Q: The target is a DUF3037 domain-containing protein from Actinomycetota: MRDVYEYAVIRVVPRVERGELINAGVVLYCQPRDYLCARVELDETRLHALDAHADVDGVRHALGAYELSCTTDAGPLGGEPLGSRFRWLTAPRSTIVQTGPVHAGLTADPGAELERLVARLVRSL

The starting design is a 64-residue minibinder: QLELYRKLSQLVDQIFDERLRQIENSDDGESEEEKEEKKRKVYKLKRIFNKINDKIFVALVEQN

Where do they meet?

A: The binder's second helix runs from target V16 and E17, past the target's R93–I96 loop, to a largely hydrophobic patch around target A65, Y66 and W88. Its first helix also reaches W88 and that loop. Nothing here is measured; all structures and binding effects are computed predictions.

Q: Is binder edit F57→Y a gain, a loss or neutral for binding?

A: A large predicted loss. F57, in the second helix, nestles among target A65, Y66, W88, L89 and R93. Tyrosine adds only a hydroxyl, yet the variant cannot be placed reliably. The patch may lack room or a partner for that polar group.

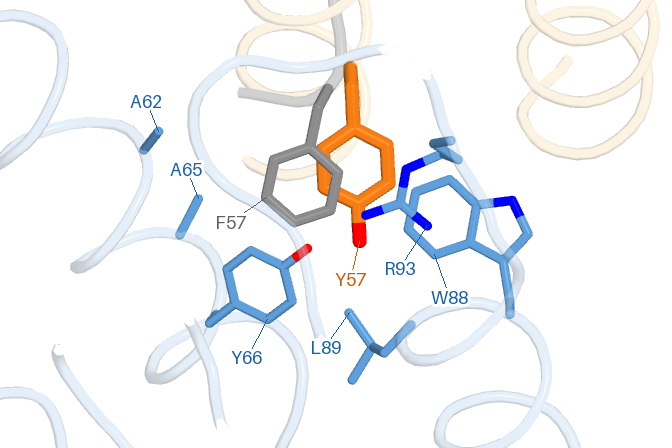
Binder F57→Y overlaid on the earlier pose, with the old side chain gray, the new one orange, and target residues including Y66, W88 and L89 blue. Only one of the repeated predictions is pictured each time, with dashes for its possible hydrogen bonds; the text counts only contacts that most of the models share.

Q: What's the binding outcome of D54→L?

A: A steep predicted reduction. D54, in the second helix, hydrogen-bonds to the backbone of target I96 and V97. Leucine's side chain cannot do that, which may be why no convincing complex emerges.

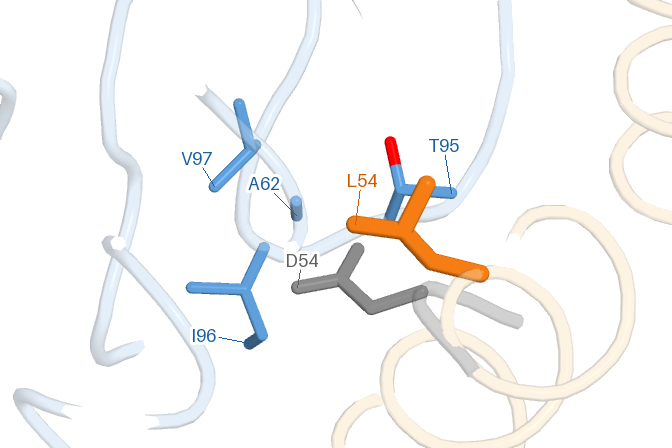
Binder D54→L overlaid on the earlier pose, with target A62, T95, I96 and V97.

Q: If Y43→D, N50→Y, V58→T and L60→W were the only changes, would binding stay the same?

A: No, it is predicted to fall sharply. Along the second helix, Y43 touches target E17, N50 target S94–I96, V58 target H61 and A62, and L60 target W88. The variant's placement is uncertain, and no one edit can be blamed.

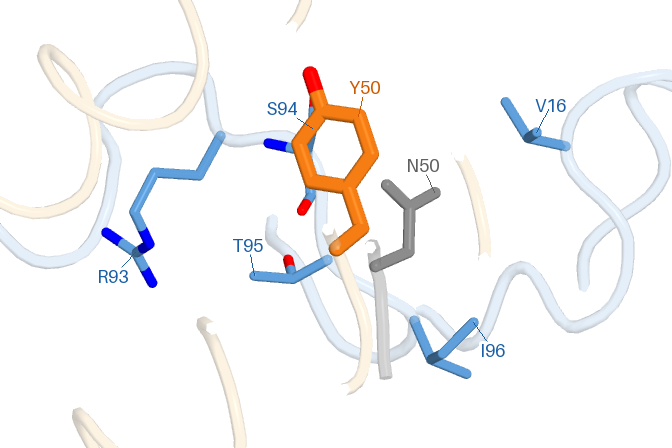
Binder N50→Y overlaid on the earlier pose, with target V16 and R93–I96.

Q: Would N53→D cost the binder its grip?

A: Yes, its modelled grip loosens greatly, leaving no dependable pose. N53, in the second helix, hydrogen-bonds to target S94's backbone and touches target T95. Aspartate has a similar shape, so the added charge or missing hydrogen-bond donor is the likely problem.

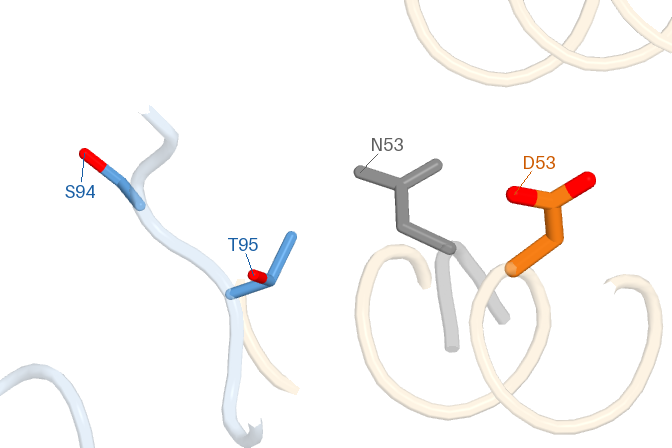
Binder N53→D with target S94 and T95.

Q: Are Q1→I, F49→M, D54→I and V58→L together a gain, a loss or neutral?

A: A large computed loss, with no trustworthy placement. Binder Q1 only grazes target P76, F49 rests on target S94, and V58 meets target H61 and A62. Removing D54's hydrogen bonds again is a plausible cause, though this trial does not isolate it.

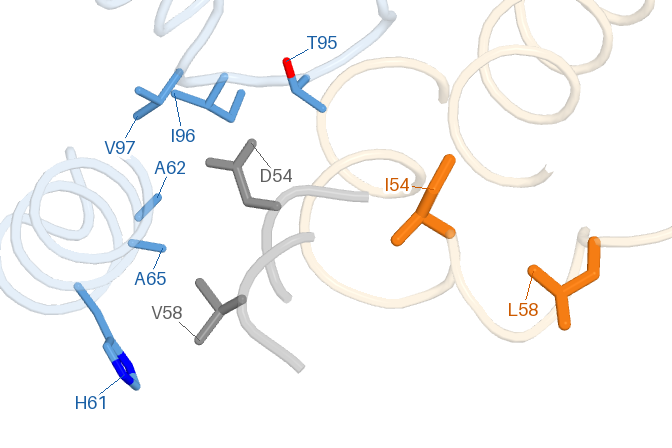
Binder D54→I and V58→L overlaid on the earlier pose, with target H61, A62, I96 and V97.

Q: What does E62→L do to binding?

A: It reduces predicted binding. E62, ending the second helix, hydrogen-bonds to target H61. Leucine leans on target L68 instead, and binder L2's backbone hydrogen bond to target W88 also disappears. The new hydrophobic contact apparently does not repay those losses.

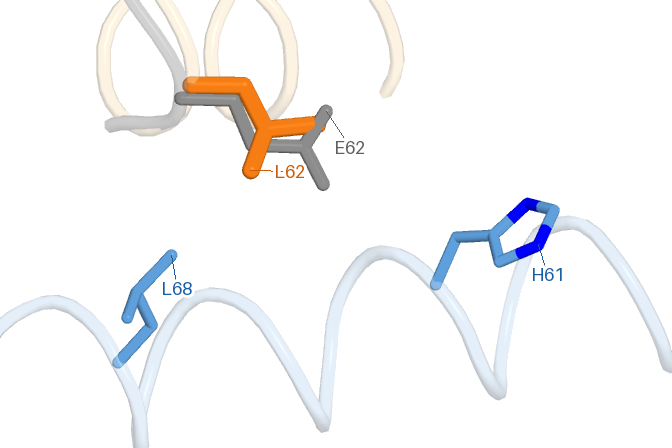
Binder E62→L with target H61 and L68.

Q: With Y5→I, F49→L, N53→S and Q63→S, would binding hold steady?

A: No, it is expected to drop a long way. Binder position 5 loses target W88 and R93, and position 49 loses target S94. The short serines at 53 and 63 merely brush the target, giving up hydrogen bonds to its S94 and G75 backbones. Binder L2's bond to target W88 goes too. The damage may be cumulative.

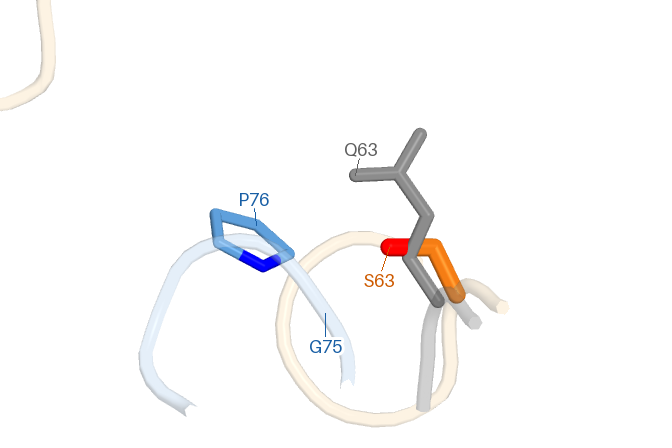
Binder Q63→S with target G75 and P76.

Q: Would L2→H loosen the binder's hold?

A: Yes, greatly, in the prediction. L2 opens the first helix, lying against target P76, L77 and W88. Polar histidine may suit those nonpolar neighbors poorly, although there is no reliable pose to confirm it.

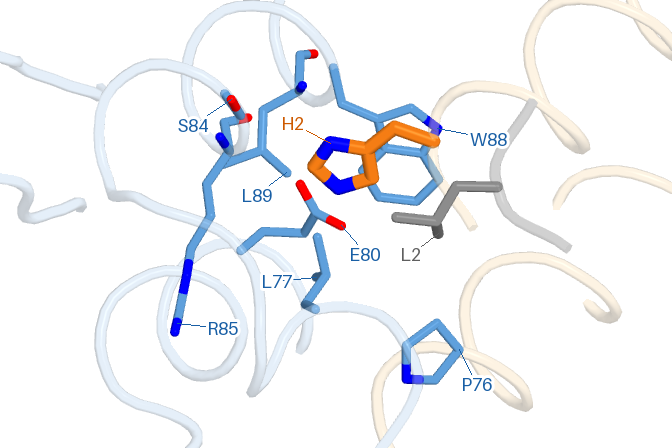
Binder L2→H overlaid on the earlier pose, with target P76, L77, E80 and W88.

Q: How would you label K46→Y: gain, loss or neutral?

A: A predicted gain, so it joins the best design so far. K46, in the second helix, touches target V16. Tyrosine keeps that contact and adds target S94, perhaps because its ring offers a broader surface. Elsewhere, binder L2 reaches target E80, and binder Y5 hydrogen-bonds to target R93.

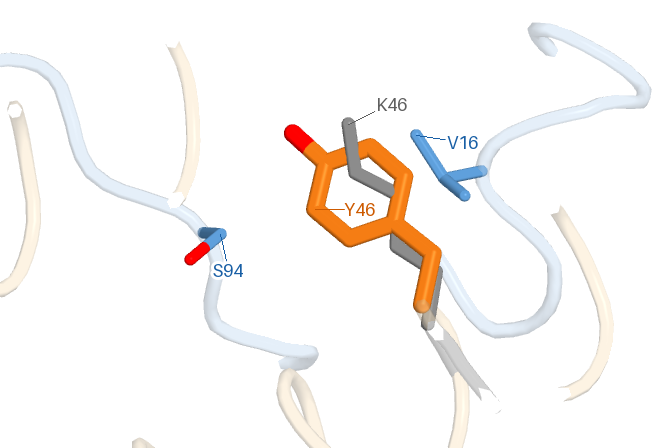
Binder K46→Y with target V16 and S94.

Q: On that design, what's the outcome of L2→P?

A: A reduction in computed binding. Proline keeps target P76 and W88, including the backbone hydrogen bond, but loses target L77 and E80. Its compact ring probably lacks leucine's reach.

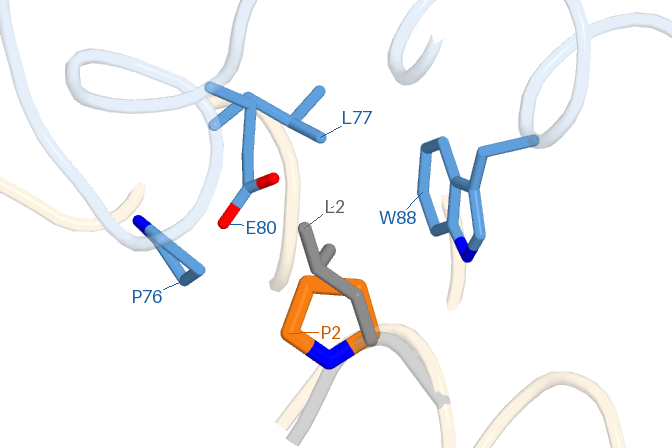
Binder L2→P with target P76, L77, E80 and W88.

Q: If F57→M were the only difference from the best design so far, would binding remain the same?

A: No, it is predicted to decrease. Methionine retains target Y66 and W88 but not A65, L89 or R93. Binder Y5 also loses target R93, and binder L60 loses target W88. Together with the tyrosine trial, this suggests the patch prefers a ring without a polar tip.

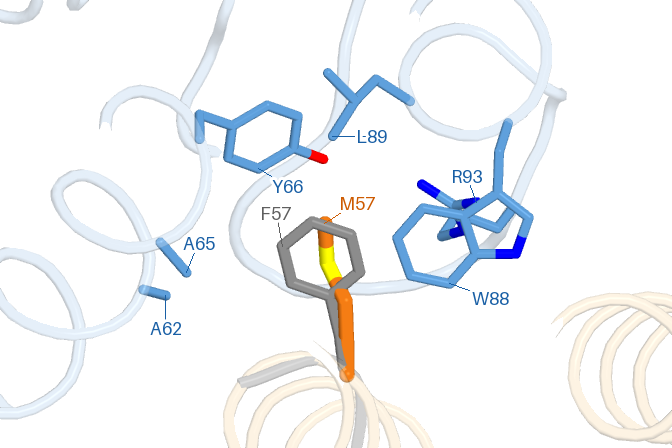
Binder F57→M with target A65, Y66, W88, L89 and R93.

Q: Would a variant with D13→Q and D17→E lose grip?

A: No, its predicted grip tightens, and both first-helix edits carry forward. Position 13 gives up its hydrogen bonds to target S94, while 17 has no lasting target contact either way. Binder S9 and N50 gain hydrogen bonds to S94, although Y5's bond to target R93, Y46's contact with S94 and N53's with target T95 vanish. The rearranged bonding may suit the loop better, but neither edit can be credited alone.

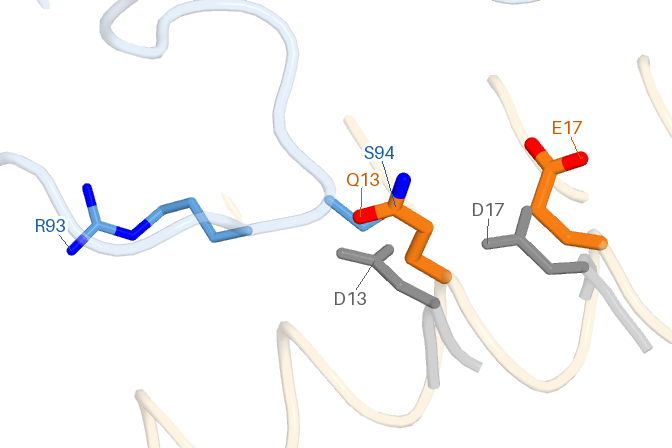
Binder D13→Q and D17→E with target R93 and S94.

Q: With those in place, is L2→P a gain, a loss or neutral?

A: A predicted loss again. Position 2 gives up target L77 and E80, and binder V61 also loses L77. Binder R6 picks up target W88, apparently too little to compensate.

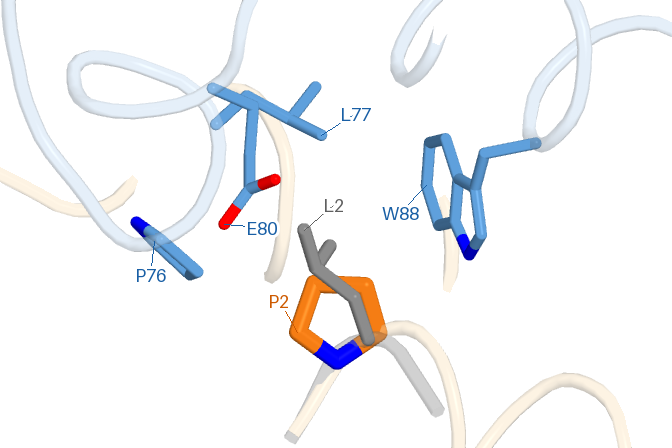
Binder L2→P with target P76, L77, E80 and W88.

Q: What's the outcome of combining L2→P, R6→L, Q13→G and Q63→S?

A: A predicted improvement, and all four enter the best design so far. In the first helix, L6 keeps arginine's contact with target A91 and adds target W88, while G13 only skims target S94. Binder D54 gains packing against target V97.

However, P2 still misses target L77 and E80, S63 drops the hydrogen bond to target G75, binder S9 drops its bond to S94, and binder Y5 and F57 leave target R93. Leucine against tryptophan is a plausible benefit, but the contacts do not settle why this combination succeeds when proline alone does not.

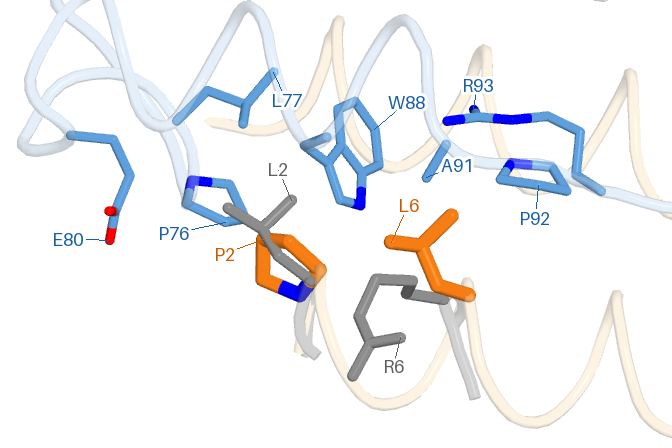
Binder L2→P and R6→L with target P76, L77, W88 and A91.

Q: If only N64→D were added, would binding stay the same?

A: Yes, predicted binding is about the same, and the edit is not kept. Either residue at the binder's tail just grazes target A74 and G75, so the charge probably has little to act on.

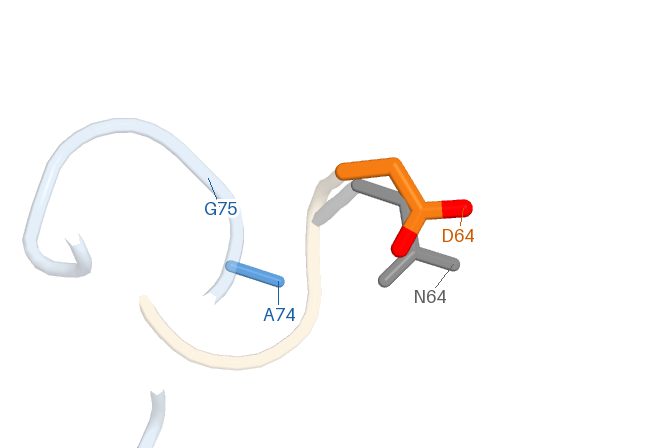
Binder N64→D with target A74 and G75.

Q: Would N50→Q with D54→S weaken the grip?

A: Yes, the modelled grip weakens greatly. Binder Q50 keeps its contacts with target S94–I96 and adds target V16. Binder S54 still hydrogen-bonds to target I96's backbone, but loses the bond to target V97 and the packing against target A62, I96 and V97. Binder R47 also stops resting on target R15. Shortening position 54 seems the likelier cause, though neither edit is isolated.

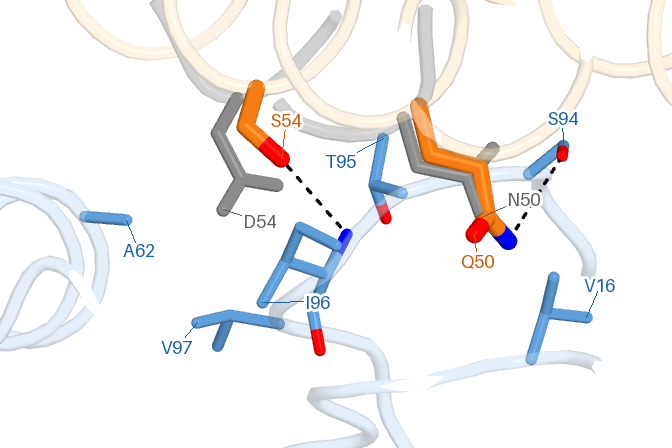
Binder N50→Q and D54→S with target V16, A62 and S94–V97.

Q: Which design is best overall?

A: The one carrying L2→P, R6→L, D13→G, D17→E, K46→Y and Q63→S relative to the start. It is predicted to bind far better than the starting design, with a confidently modelled interface.

Its sequence is: QPELYLKLSQLVGQIFEERLRQIENSDDGESEEEKEEKKRKVYKLYRIFNKINDKIFVALVESN

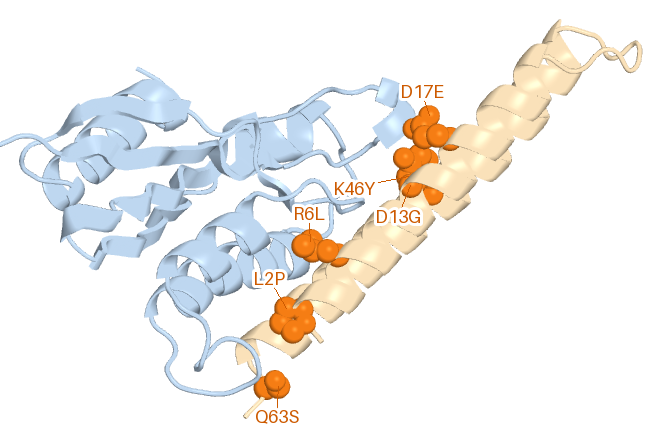
The final complex, with the target pale blue, the binder pale orange and side chains that differ from the start as orange spheres.

Q: What does this target want from a binder?

A: The predictions favor hydrogen-bonding side chains along target S94–V97: aspartate at binder position 54 and asparagine at 53, with asparagine at 50 supported less directly. Beside these, they favor phenylalanine at 57, flanked by nonpolar V58, L60 and V61, and glutamate at 62 for target H61.

In the best design, binder P2, Y5 and L6 also gather around target W88, though proline succeeds only in combination. Tyrosine is preferred to lysine at binder position 46, by target V16, and nearby binder R47 forms a salt bridge with target E17.

The predictions argue against leucine at 54 or 62, aspartate at 53, tyrosine or methionine at 57, and histidine at 2. They also caution against preserving every hydrogen bond for its own sake, since the best design does without those first made by binder positions 13 and 63.